Biochemist: The target is a helix-turn-helix transcriptional regulator from Lactobacillaceae: MWNKIEKILKEKHMSIYRLAKESGVNENTLRNYKKNYSNPDGVDPSFKNVCKIADALNVSLDDLRDKEK

The starting binder is a nanobody, numbered sequentially: QVQLQESGGGLVQAGGSLRLSCTTSGFDFNSYILSWFRQAPGEEREFVGEILAVFGITRYADSVKGRFTISRDNAKNTFYLQMNSLKTEDTAVYYCARISYRAVARGLNVYDPWGQGTQVTVSS

Here is the predicted structure of the unmutated complex.
């Protein structure tokens, strides 16, 4: 998921700080998602935070999905 | 047209298990949040749990946490409610419903459509 978010942020020239401000998701929470992207022991994003991130980025949930099954 | 149809309801003894199904059509299953609600006679409709289908992320009401599990089968456009350790207070009509992720992000409770409901009766 975070690899898709980071790609969209780069395309929109948007910082993690700006994403936190527009989504209402705490900045440290977003940075933890980035830090723990490849960590199997990392905490999964909360249900509501995934929805808030997608809404702030103006993308579909499918745009955030890794295409792996 | 957008449709949801519940199945799998019935009579079961306390301590038993039952699996409900919600078959969906007419929309992209993975673009929505899919939810289970229940309504006992004379009571308001109560949230049971929901799934963010594209990611498989779930959440549950405290009253069912640890006993109920939501899962999905994307190939069949179906999601399930596995109910274990059933109690008489779980007796209700169970409904599935759909909500957009934008509504959830904005704190809006706009579920559309709803299924017709399936009766679950738990006897002692």
């Amino acid at each position: 998921m975070w690899n898709k978010i980071e790609k969209i942020l780069k395309e929109k020239h948007m910082s993690i700080y700006r994403l936190a401000k527009e989504s209402g998701v705490n900045e440290n929470t977003l940075r933890n998602y980035k830090k723990n992207y490849s960590n199997p022991d990392g905490v999964d994003p909360s249900f509501k935070n995934v929805c808030k991130i997608a809404d702030a980025l103006n993308v579909s949930l499918d745009d955030l999905r890794d295409k792996e099954k | 047209q957008v449709q949801l149809q519940e199945s799998g309801g019935g009579l079961v003894q306390a301590g038993g298990s039952l699996r409900l199904s919600c078959t969906t059509s007419g929309f992209d299953f993975n673009s929505y949040i899919l939810s289970w609600f229940r309504q006992a006679p004379g009571e308001e409709r109560e949230f049971v749990g929901e799934i963010l289908a594209v990611f498989g992320i779930t959440r549950y009401a405290d009253s069912v946490k640890g006993r109920f599990t939501i899962s999905r089968d994307n190939a069949k456009n179906t999601f399930y409610l596995q109910m274990n350790s059933l109690k008489t207070e779980d007796t209700a009509v169970y409904y599935c419903a759909r909500i957009s992720y934008r509504a959830v992000a904005r704190g809006l409770n706009v579920y559309d459509p709803w299924g017709q409901g399936t009766q679950v009766t738990v006897s002692s």

Structural biologist: All structures and binding effects here are predictions, so they may be mistaken.

Biochemist: Would the binder substitutions V54→W, F55→K and Y101→F together make it stronger or weaker?

Structural biologist: Weaker, by prediction. The binder's V54 and F55 in CDR2 and Y101 in CDR3 all rest against target L61, and the variant has no reliable placement. Lysine may suit F55's largely hydrophobic surroundings poorly, but the substitutions can't be judged separately. The start remains the working design.

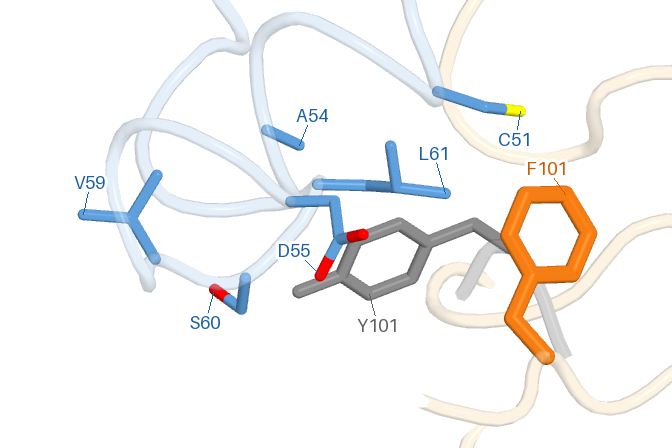
Y101→F overlaid on the earlier pose, with the old side chain gray, the new one orange, and target residues including C51, D55 and L61 blue. Each close-up shows one of several predicted models, with close polar atoms joined by dashes; the description keeps to bonds found in a majority of the models.

Biochemist: Does it bind better with V104→D?

Structural biologist: No, it is predicted to bind worse. This CDR3 valine lies against target F47 and C51. The new arrangement is uncertain, but burying a carboxylate on that nonpolar surface would probably be costly.

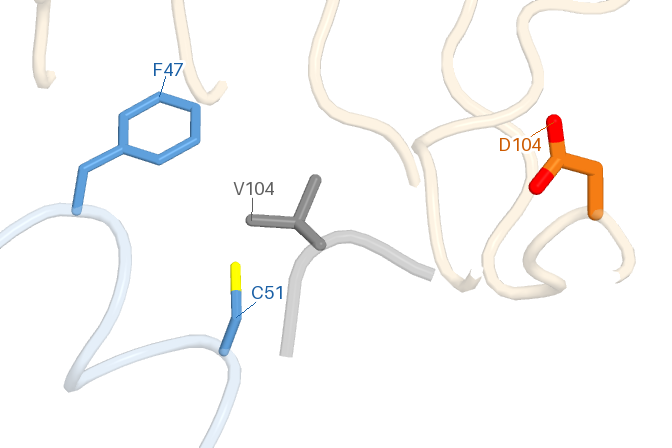
V104→D overlaid on the earlier pose, beside target F47 and C51.

Biochemist: Explain what N30→V, I33→L and A105→W do.

Structural biologist: They impair modelled binding. Originally, binder N30 grazes target L61, binder I33 meets target F47, and binder A105 nestles against the target helix at C51, K52 and D55. Tryptophan might crowd that helix, though without a dependable pose this is conjecture.

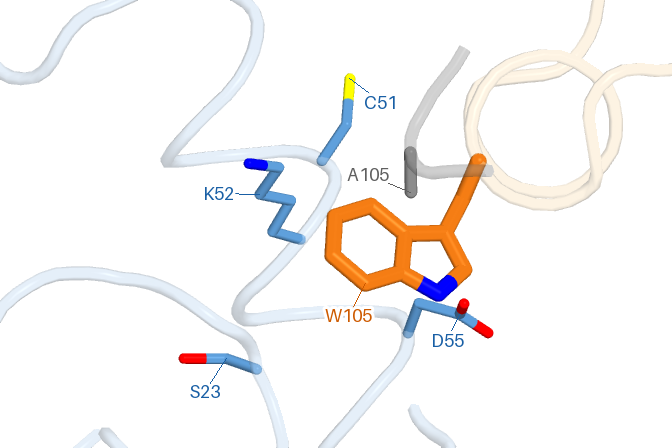
A105→W overlaid on the earlier pose, near target S23, C51, K52 and D55.

Biochemist: Does binding rise after Y101→R?

Structural biologist: No, predicted binding falls. The tyrosine sits among target C51, A54, D55, S60 and L61 and hydrogen-bonds to the target's V59 backbone. Arginine's contacts are unresolved, but a long, flexible, charged chain may replace that ring poorly.

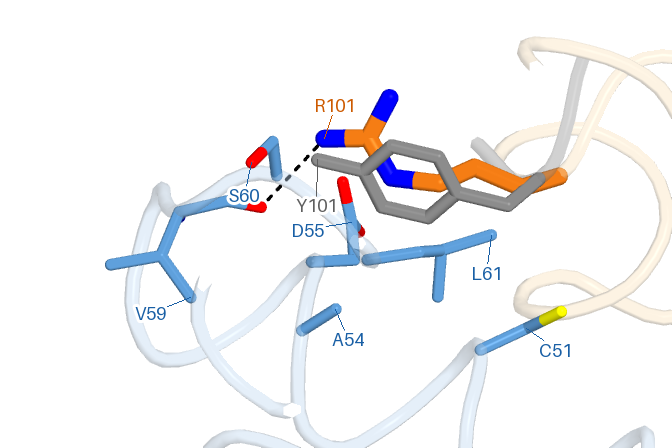
Y101→R with target C51, D55, V59 and L61.

Biochemist: Would a variant with N30→D, F55→L and Y101→L beat the working design?

Structural biologist: Probably not; it is expected to fall short. The binder gives up aromatic rings that both touch target L61, and leucine's side chain cannot hydrogen-bond to target V59. Either loss could matter, but no trustworthy pose emerges.

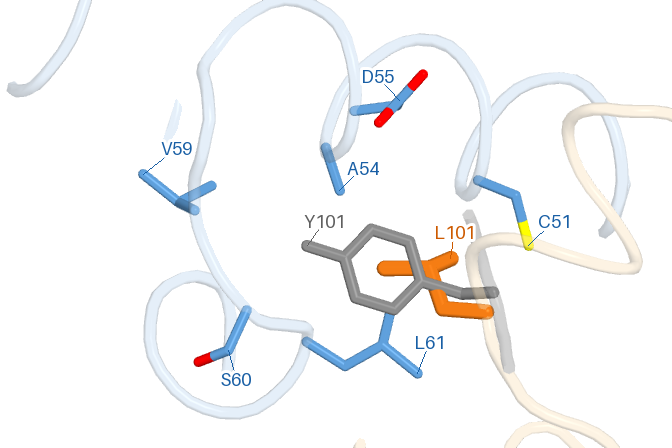
Y101→L with target A54, V59 and L61.

Biochemist: How is binding affected by I51→F, Y101→Q and A105→W?

Structural biologist: Negatively, in the prediction. Binder I51 only brushes target F47, whereas binder Y101 and A105 both press on target C51 and D55. Removing one ring and adding another nearby may spoil that fit, although the variant's position is unclear.

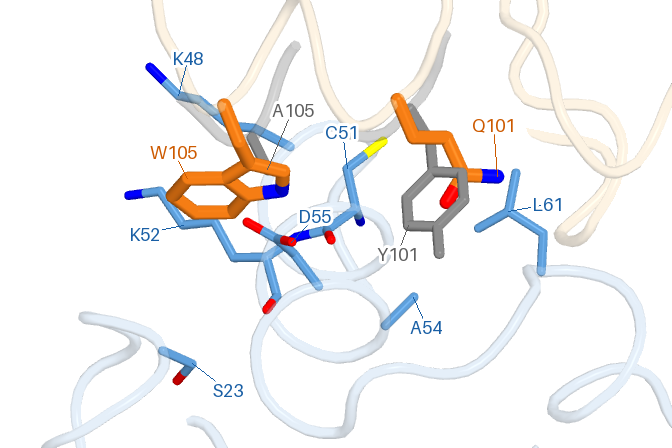
Y101→Q and A105→W overlaid on the earlier pose, near target C51, K52 and D55.

Biochemist: Would you call the binder stronger or weaker with R102→N?

Structural biologist: Neither; predicted binding is comparable. This CDR3 arginine forms a salt bridge with target D55 and a hydrogen bond with target N58. Asparagine instead touches and hydrogen-bonds to that aspartate, which may compensate. The working design keeps arginine.

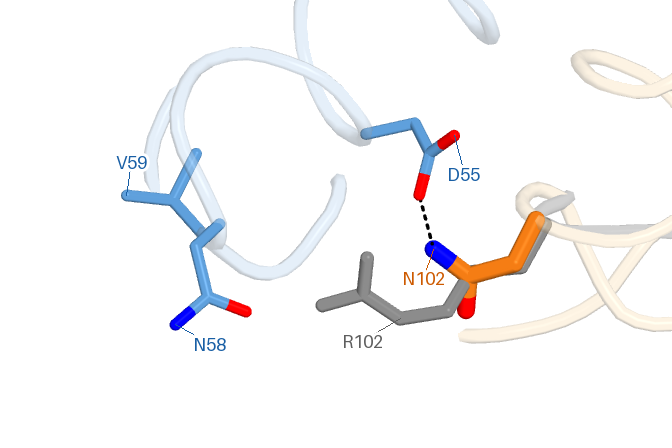
R102→N with target D55, N58 and V59.

Biochemist: Does it bind better with I33→L, Y101→L and R106→S?

Structural biologist: No, the prediction is worse. Binder I33 originally meets target F47, binder Y101 hydrogen-bonds to target V59, and binder R106 pairs with target D55. The variant can't be placed reliably, but losing the hydroxyl and the positive charge could both contribute.

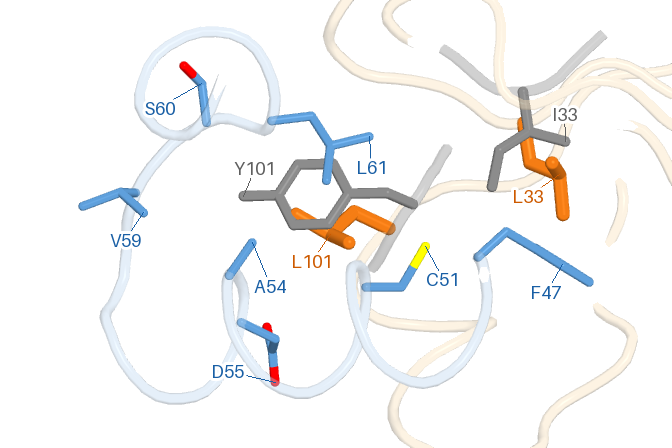
Y101→L and I33→L with target F47, C51, V59 and L61.

Biochemist: What does D28→N do?

Structural biologist: It leaves computed binding about the same. Neither side chain at this CDR1 position makes lasting contact with the target, so removing the charge plausibly matters little. The working design is still the starting sequence.

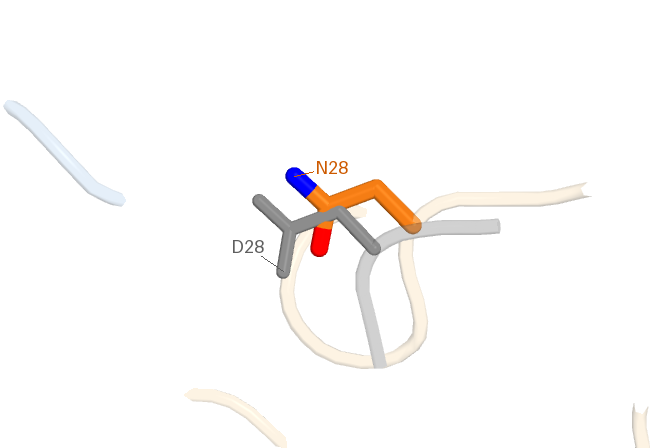
D28→N, with no target residue near enough to draw.

Biochemist: Does binding rise after Y101→H?

Structural biologist: Yes, predicted binding rises sharply, and this becomes the working design. Histidine keeps tyrosine's target neighbours and the hydrogen bond to the target's V59 backbone. Elsewhere, binder N30 now meets target D62, binder D28 comes close to that like charge, and binder L52 leaves target L61. The smaller ring may seat more comfortably, but the contacts don't explain so large a gain.

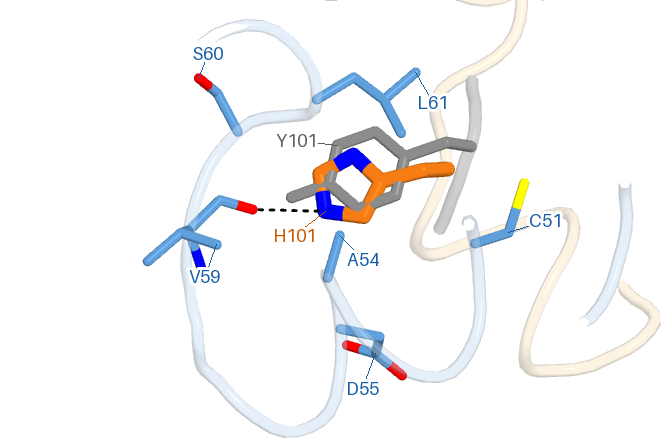
Y101→H with target C51, A54, D55, V59, S60 and L61.

Biochemist: If H101→W were built, would it beat the working design?

Structural biologist: Probably not; it is predicted to fall far short. Tryptophan touches the same target patch but loses the hydrogen bond to target V59. Contacts shift elsewhere too: binder L52 and F55 gain target L61, while binder I33 loses target C51. I infer that the bulkier ring cannot fit while aligning that bond.

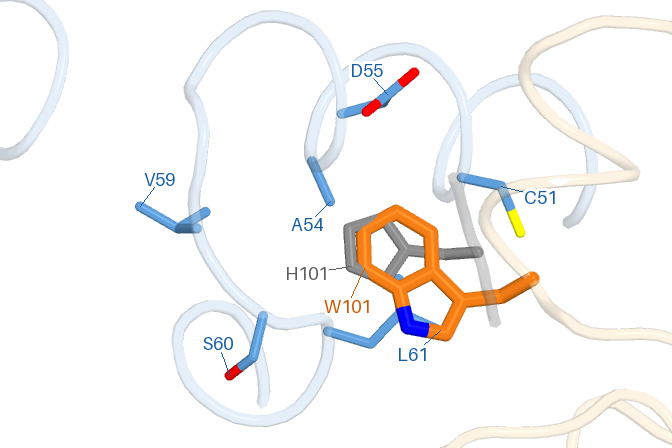
H101→W with target C51, D55, V59 and L61.

Biochemist: How is binding affected by F55→L alone?

Structural biologist: Negatively, as modelled. Phenylalanine lies against target M1, V50, L64 and R65, whereas leucine only skims the target's M1, V50 and L64. It seems too small to fill that patch, so phenylalanine stays.

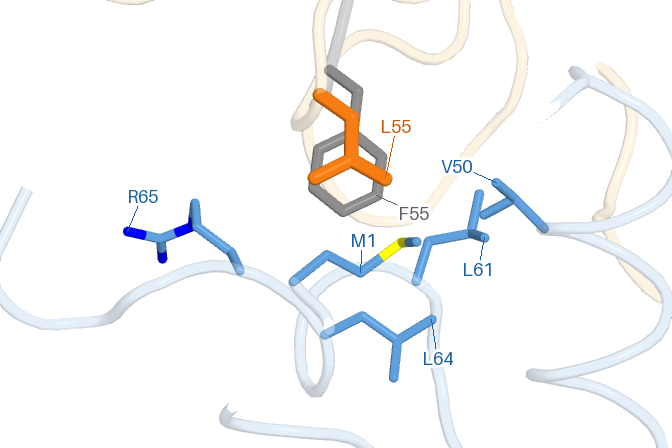
F55→L with target M1, V50, L61, L64 and R65.

Biochemist: Would E50→L, I51→P and L52→I give a stronger or weaker binder?

Structural biologist: Much weaker, by prediction. This CDR2 stretch lies along target F47, with binder L52 also reaching target V50. The variant finds no convincing pose. Proline restricts the backbone and removes its amide hydrogen, so it might distort the stretch, but this trial doesn't isolate it.

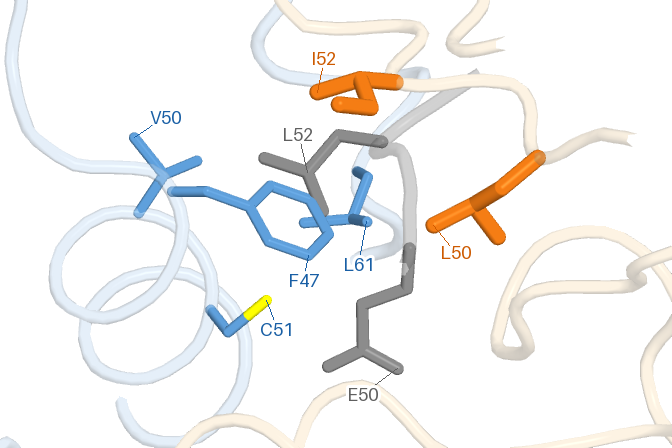
L52→I and E50→L with target F47, V50, C51 and L61.

Biochemist: Does it bind better with I33→L, I51→Y and R59→K?

Structural biologist: No, it is expected to bind far worse. All three original residues border target F47, binder I51 only lightly, and binder I33 also meets target C51 and L61. The new contacts are uncertain, but the fit around that phenylalanine may depend on exact side-chain shape.

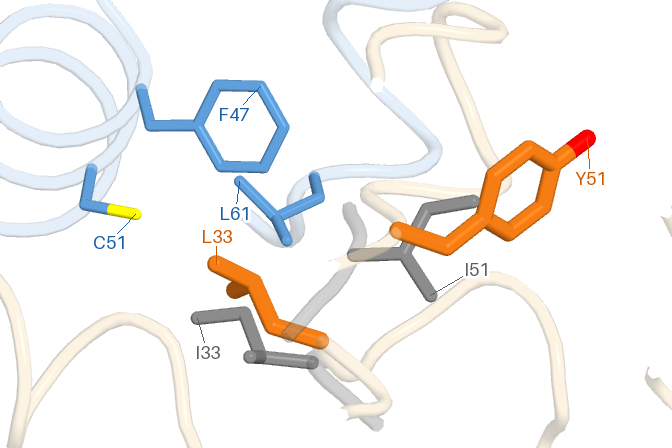
I33→L and I51→Y with target F47, C51 and L61.

Biochemist: Explain what S31→R, Y32→W and L52→M do.

Structural biologist: They greatly enhance predicted binding, and all three join the working design. In CDR1, binder S31 hardly reaches the target, while arginine leans on and hydrogen-bonds to target S60. Binder W32, like the tyrosine, just grazes target L61. Binder M52 keeps target F47 and V50 and adds target L61, perhaps because methionine is longer and more flexible. Meanwhile, binder I33 loses target C51 and binder F55 loses target V50. The gain belongs to the combination.

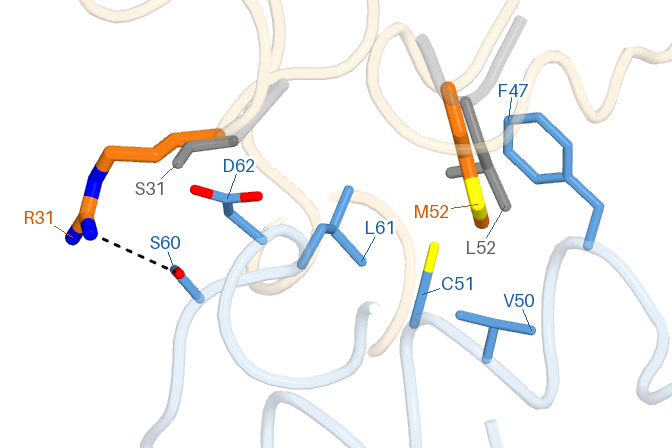
L52→M and S31→R with target F47, V50, S60 and L61.

Biochemist: Does binding rise after W32→L, I51→V and R106→L?

Structural biologist: No, computed binding falls steeply, so none is kept. Binder L106 cannot make arginine's salt bridge with target D55, binder L32 has no stable contact, and binder V51 still only brushes target F47. Hydrogen bonds also disappear between binder R31 and target S60, and between binder R102 and target N58. These polar losses may outweigh the packing that binder F55 and V104 gain.

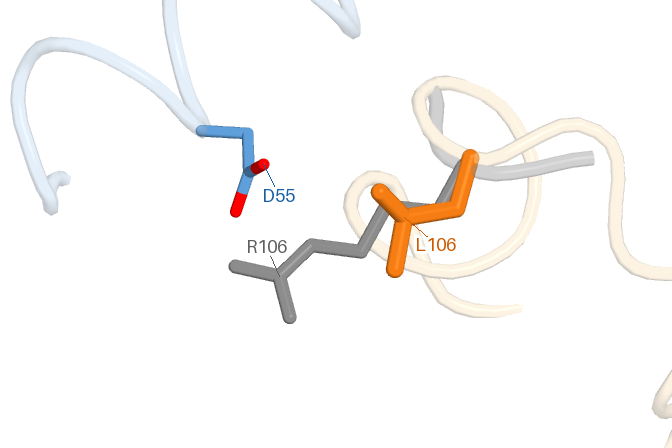
R106→L with target D55.

Biochemist: Which design is best overall?

Structural biologist: The one carrying S31→R, Y32→W, L52→M and Y101→H, predicted to bind far better than the start and with a confidently modelled interface: QVQLQESGGGLVQAGGSLRLSCTTSGFDFNRWILSWFRQAPGEEREFVGEIMAVFGITRYADSVKGRFTISRDNAKNTFYLQMNSLKTEDTAVYYCARISHRAVARGLNVYDPWGQGTQVTVSS

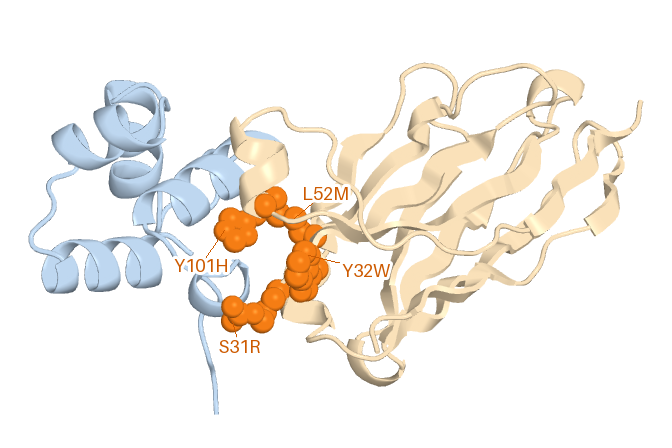
The final complex, with the target pale blue, the binder pale orange, and side chains that differ from the start as orange spheres.

Biochemist: What does this target want from a binder?

Structural biologist: The predictions favor close hydrophobic packing over target F47, V50, C51, L61 and L64, supplied by binder I33, M52, V54, F55, I57 and V104. At binder position 101 they favor histidine, a compact ring that hydrogen-bonds to the target's V59 backbone. Alongside, they favor polar partners: binder R31 for target S60, and binder R102 and R106 for target D55, though asparagine at 102 does about as well in the starting design.

On the binder, they argue against arginine or tryptophan at 101, leucine at 55 and aspartate at 104. Bulk at 105, proline at 51 and loss of R106 also look unfavorable, but that evidence, like the support for R31, W32 and M52, comes only from combined substitutions.